# Mutations at the interface of a minibinder and a DUF1062 protein

The target was the DUF1062 domain-containing protein from Lachnospiraceae.

Target sequence: MSCLRKSEYRIEPTESYRILRNCSGCGEKRSYVNTGNFRVNANGRRIDVWLIYQCEKCKHTYNLTIMERVRPEEIPEETYKKFLANDKELAFQYGLDHMLMNRNRAEIERDKITYHICREEDCGDEIESLSGECVVVSNPYEVKVRADKLLAEIFEVSRSKVRQMEKEGEVSQLPKYVGKEMEVQCQKIN

Starting minibinder: MVDVSLVLAGGRSQKMLLDTDEPDLEKVAEEGARTIFLEHPRLFDGVDDDNGNVDAVVYLKRDGKKAAPIVAVNKKTKTAIVRQ

Predicted complex (target, then binder):
Amino acid sequence: MSCLRKSEYRIEPTESYRILRNCSGCGEKRSYVNTGNFRVNANGRRIDVWLIYQCEKCKHTYNLTIMERVRPEEIPEETYKKFLANDKELAFQYGLDHMLMNRNRAEIERDKITYHICREEDCGDEIESLSGECVVVSNPYEVKVRADKLLAEIFEVSRSKVRQMEKEGEVSQLPKYVGKEMEVQCQKIN
Amino acid sequence: MVDVSLVLAGGRSQKMLLDTDEPDLEKVAEEGARTIFLEHPRLFDGVDDDNGNVDAVVYLKRDGKKAAPIVAVNKKTKTAIVRQ
């Protein structure tokens, strides 16, 4: 039976990813934290831009490459000013950019990120009589969140109640973690 | 008329309209940067190197044509030269 009504939620991180890497100052792998500061060099006719990360313990720096040897006319003026001013919103956006992390071969940590849950408006169409509804959760930044914990927050019940609902068939089987997207079939609840 | 916007370290900027028939936008950038320095010298405080040079990106627009050369403004000689 298809879902006739959907309740949509989105997991939104409230901090950027940490980067896990060897720290020469500590002599071991450490979490590096986004400082929100850019480094900008003008070198000949080219501009380089990095986002500065620091070891959480010893503050040794790591520079994440944003752009390399770019002509200034290729950078919108307002963006260039934001780099120079250490715009915190821009630094936050880059700190959540998976493509950027992949280009730098950076190992990201997802399991210590704070987040909040945003509710979207309901989007179900009434084609048949109501027989069930769905909870759809999008997690585009792949924050590491337990599925039972998330549903407990959404339904305002305990995690053990969510597990009971799963066992009794009131919700469909849950994955351990939300993943990039999770869809849960729910029985109509009184 | 050429729309000129000079951007410095820290994100500080200054705009002007430059009245010139010079077709070479790099020469326009040098003229614009020098003019902005002479009119707003304090804008360039605290960012020069040991030789008195301050680097800026000079955004230009004229008749749909755009350029953004990097210009070295020398505070001691009061000159502006496009970086090569």

All structures and binding outcomes here were computed, and none has been confirmed by experiment.

## The binder's strands

The first candidate carried A72R, and its predicted grip on the target was tighter than the starting design's. Neither alanine nor arginine at this position in binder strand 4 kept a steady contact with the target, so the contacts did not explain the gain. A72R became part of the baseline.

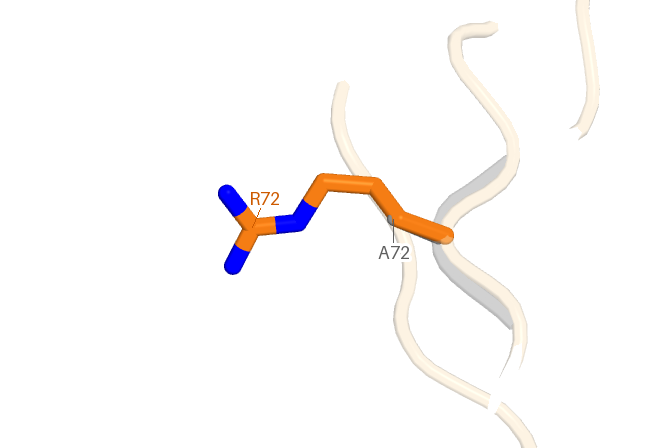
A72R, with the old side chain in gray and the new one in orange; target residues, blue in the close-ups, are here too distant to be drawn. Dashes in these pictures mark polar contacts in a single prediction; the text counts only contacts that most of the models share.

The V7A candidate was predicted to engage the target far less strongly than the baseline did. In strand 1, V7 had rested against target E77, Y80 and K81, whereas alanine no longer reached E77. Hydrogen bonds from binder S13 to target K81 and from binder Y59 to the backbone of target I75 also disappeared. New ones joined binder S5 to K81 and the backbones of binder G11 and target L84, while binder K15 came close to the like charge of K81. Removing valine's methyl groups probably let the interface settle into a poorer arrangement, and V7 was retained.

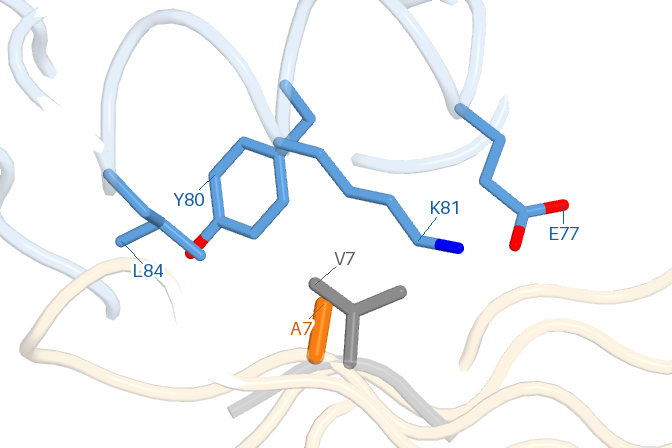
V7A beside target E77, Y80, K81 and L84.

The Y59W candidate bound far worse, according to the prediction. Y59, in strand 3, had donated a hydrogen bond to the backbone of target I75 and lain against P76, E77 and Y80. Tryptophan preserved all of this except the P76 contact, and binder V57 lost touch with target P72. The larger ring may have fitted poorly even with the hydrogen bond satisfied. The baseline kept tyrosine.

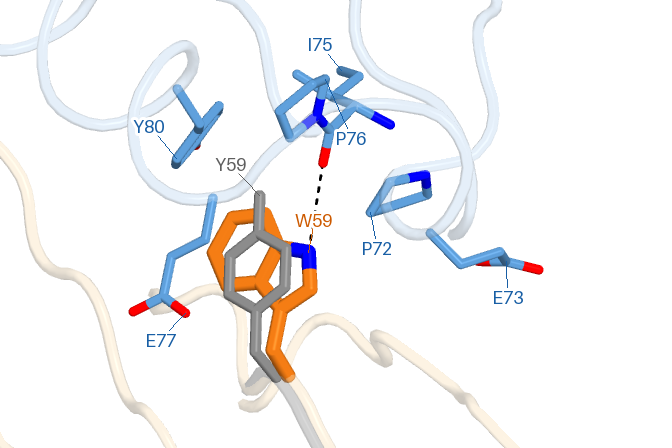
Y59W among target P72, E73, I75, P76, E77 and Y80.

V57I, applied to the baseline, yielded a far looser predicted binder. Valine at this strand 3 position had sat against target P72 and Y80, but the isoleucine candidate could not be placed reliably on the target, so its contacts were unknown. Isoleucine is only one carbon larger, which suggested little spare room beside those target rings. The mutation was dropped.

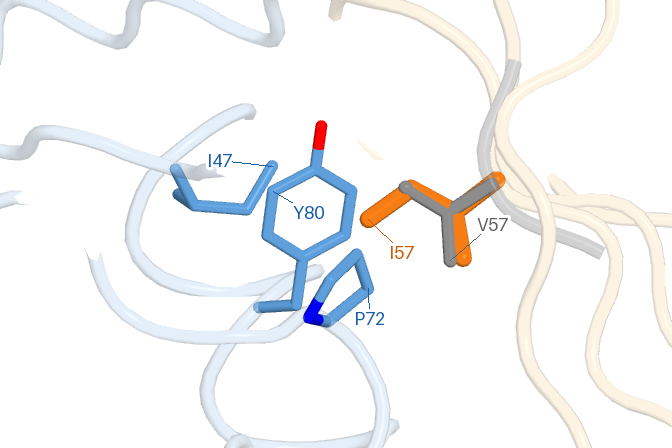
V57I with target I47, P72 and Y80.

Had G11F gone ahead, the baseline would have been the better binder by a wide predicted margin. G11, in strand 2, had only grazed target K81, L84 and A85, and no dependable bound arrangement emerged with phenylalanine. The ring may have collided with the target helix, or the binder may have needed a backbone shape that glycine adopts more readily. G11 stayed.

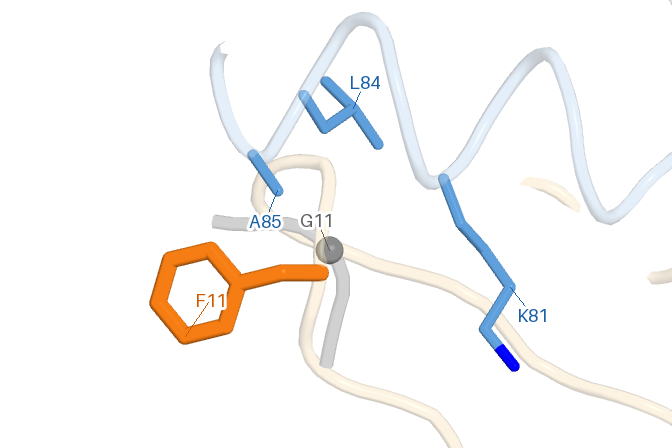
G11F laid onto the earlier design's pose, near target K81, L84 and A85.

## The salt bridges

With K15R, predicted engagement with the target remained about steady. Lysine in strand 2 had formed a salt bridge with target E77, and arginine formed it too. Either positive group appeared to suit the glutamate, and the baseline was left unchanged.

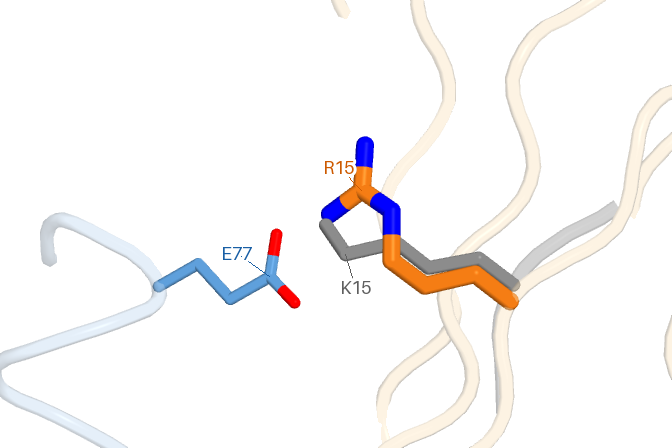
K15R opposite target E77.

The E26D candidate's modelled grip was not appreciably tighter or looser than before. The shorter acid in helix 1 maintained the salt bridge to target R45, suggesting that charge mattered more than reach. Elsewhere, binder R83 gained a hydrogen bond to target N43 and binder V57 parted from target P72. The latter change had also accompanied Y59W, so it was unlikely to explain that decline alone. E26D was not carried forward.

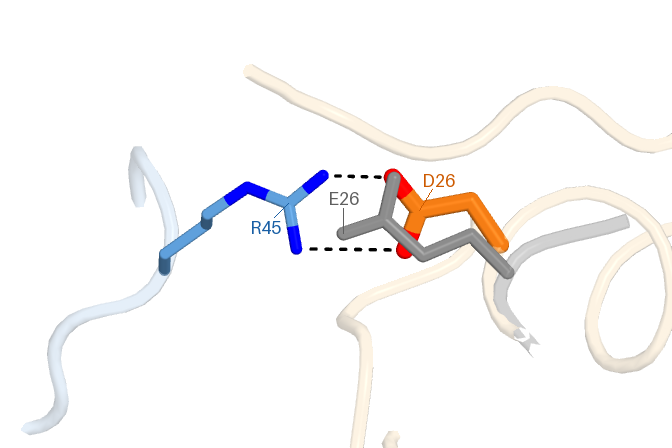
E26D opposite target R45.

## Strand 4 and the edges of the interface

The P69F candidate engaged the target more strongly than the baseline in the prediction. Proline in strand 4 had made no lasting target contact, and phenylalanine only brushed target P72. The neighboring binder residue I70, however, gained packing against target R46 and I47, while binder V57 lost its contact with P72. Proline restricts the backbone and lacks an amide hydrogen, so replacing it may have let the strand seat I70 more fully. P69F joined A72R in the baseline.

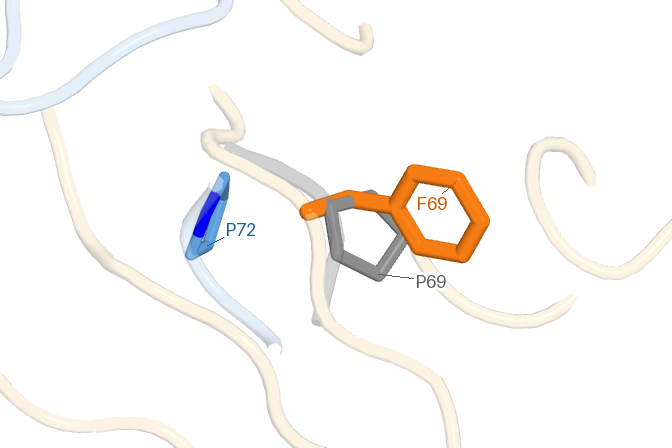
P69F next to target P72.

The D3E candidate was expected to bind about as well as this new baseline. Neither acid at this strand 1 position held a persistent contact with the target, so a longer side chain of the same charge presumably changed little. D3 was kept.

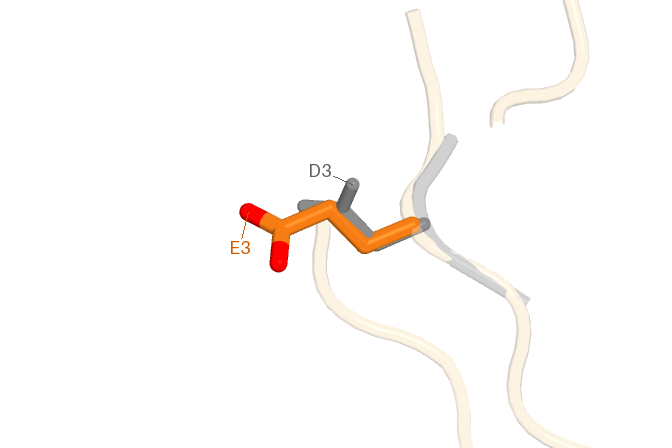
D3E, with no target residue near enough to be drawn.

G10K yielded a binder predicted to be roughly equivalent to the baseline. Like the glycine it replaced in this loop, lysine only skimmed target L84 and A85, whose nonpolar side chains offered no partner for its charge. Binder Y59 lost its contact with target P76 at no evident cost. The mutation was set aside.

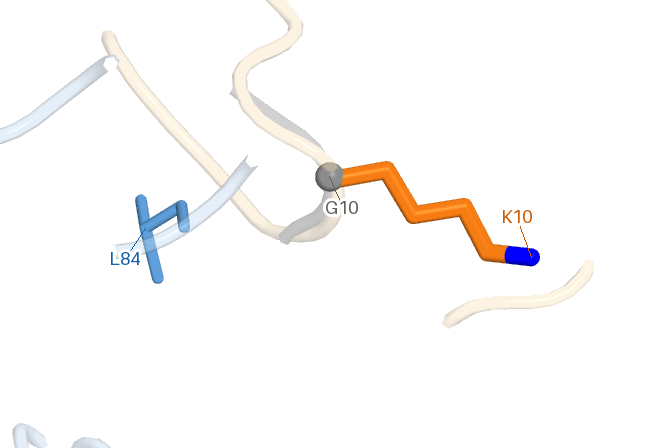
G10K near target L84.

Had G10W been adopted, the baseline would have been about matched in computed binding. Despite its broad nonpolar ring, tryptophan made the same glancing contact with target L84 and A85 as glycine, and binder Y59 again separated from target P76. Side chains here probably pointed mostly toward solvent, which would explain why bulk was tolerated at position 10 although it had been costly at 11. The baseline kept G10.

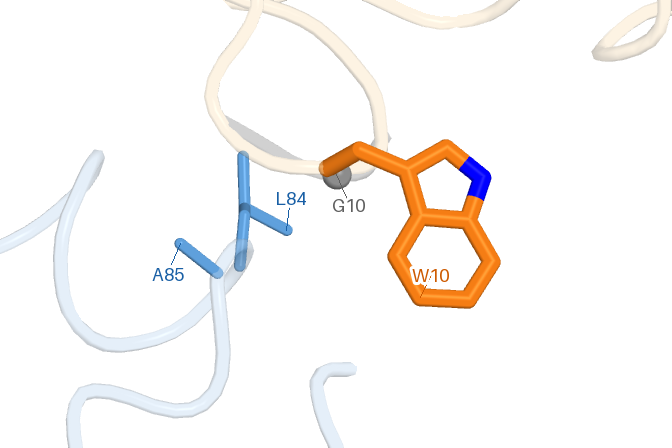
G10W near target L84 and A85.

## The surface around target P72

With I70L, modelled engagement stayed essentially level. Leucine in strand 4 lay against target A42, R45, R46, I47 and P72, just as isoleucine had, although binder R83 lost its packing against target G44. This patch seemed to accept either branching pattern in a nonpolar side chain of that size. I70 remained.

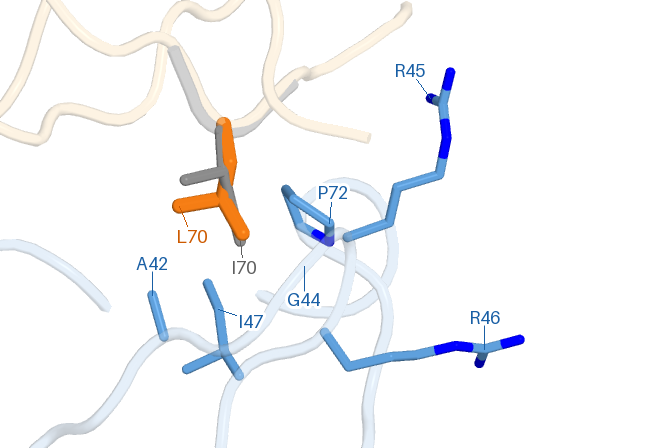
I70L among target A42, G44, R45, R46, I47 and P72.

Y59W was tested again, now on the baseline containing P69F, and its predicted grip was looser. Tyrosine had contacted target P76 and E77, whereas tryptophan contacted E77 and Y80, and both formed the hydrogen bond to the I75 backbone. The salt bridge between binder E26 and target R45 was also lost. Because the P76 contact had been dispensable in G10K and G10W, the likelier cause in both Y59W candidates was a bulkier ring disturbing how the binder sat. Tyrosine was again retained.

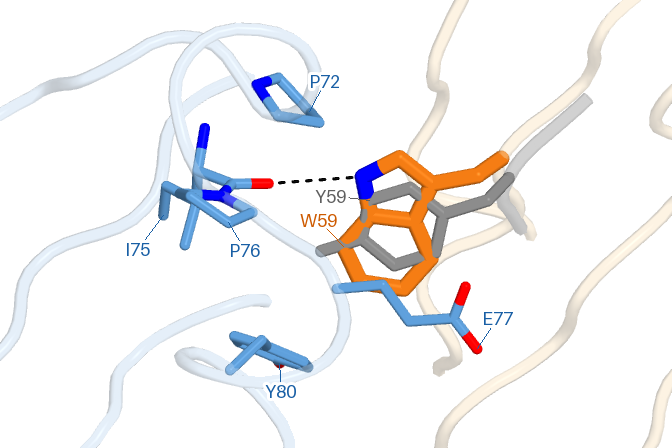
Y59W with target P72, I75, P76, E77 and Y80.

## The rim near target L84

The G10A candidate and the baseline were predicted to bind about equally. Alanine touched target L84 and A85 as lightly as glycine had, and the contact between binder Y59 and target P76 lapsed. Small, charged and aromatic replacements had thus behaved alike, consistent with a loop position that contributed little. G10A was not kept.

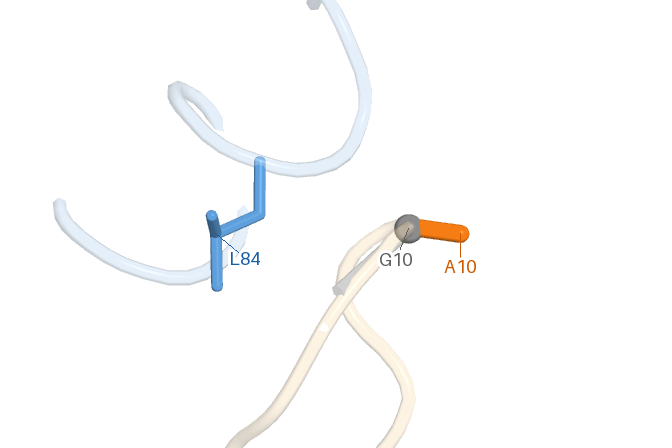
G10A near target L84.

L8V yielded a binder comparable to the baseline in predicted strength. Both leucine and the smaller valine in strand 1 made only marginal contact with target L84, so there was probably little packing to lose. The baseline was unchanged.

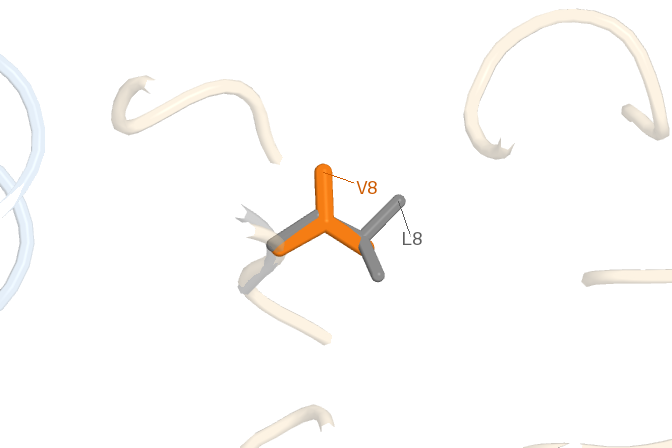
L8V, with no target residue within drawing distance.

## The complete interface

The best design carried A72R and P69F and was predicted to bind far better than the starting design, with a confidently modelled interface.

Final sequence: MVDVSLVLAGGRSQKMLLDTDEPDLEKVAEEGARTIFLEHPRLFDGVDDDNGNVDAVVYLKRDGKKAAFIVRVNKKTKTAIVRQ

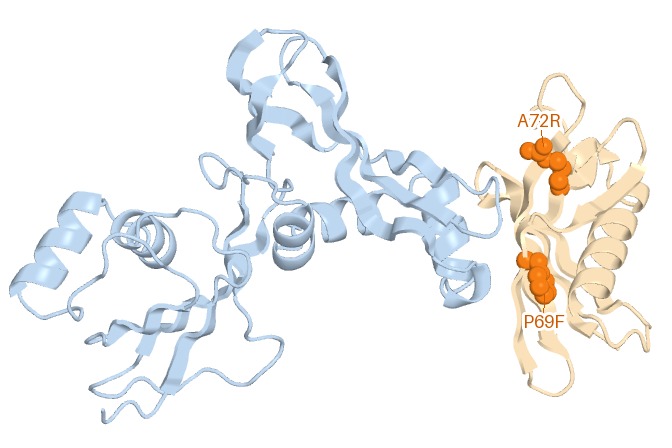
The whole final complex, with the target in pale blue, the binder in pale orange, and the changed side chains R72 and F69 as orange spheres.

The predictions favored a closely fitted center on the target surface running from P72 to K81. It consisted of binder V7 against target E77, Y80 and K81, binder V57 against Y80, and binder Y59 against P76 and E77 with a hydrogen bond to the I75 backbone. Alongside, binder A68 covered target P72 and E73, and either isoleucine or leucine at binder position 70 suited the patch formed by target A42, R45, R46, I47 and P72. Strand 4 also did better with phenylalanine than proline at 69 and with arginine than alanine at 72, apparently for indirect reasons.

Around this center, the modelled complexes paired an acid at binder position 26 with target R45 and a base at position 15 with target E77, with no clear preference for length. Binder S5, S13, R83 and Q84 supplied hydrogen bonds to target E77, K81, the N43 backbone and R45, respectively, although none of these positions was varied. The mutations tested at binder positions 3, 8 and 10 made little difference. The changes to avoid, according to the predictions, were those that altered size where the fit appeared close: alanine at 7, isoleucine at 57, tryptophan at 59 and phenylalanine in place of G11.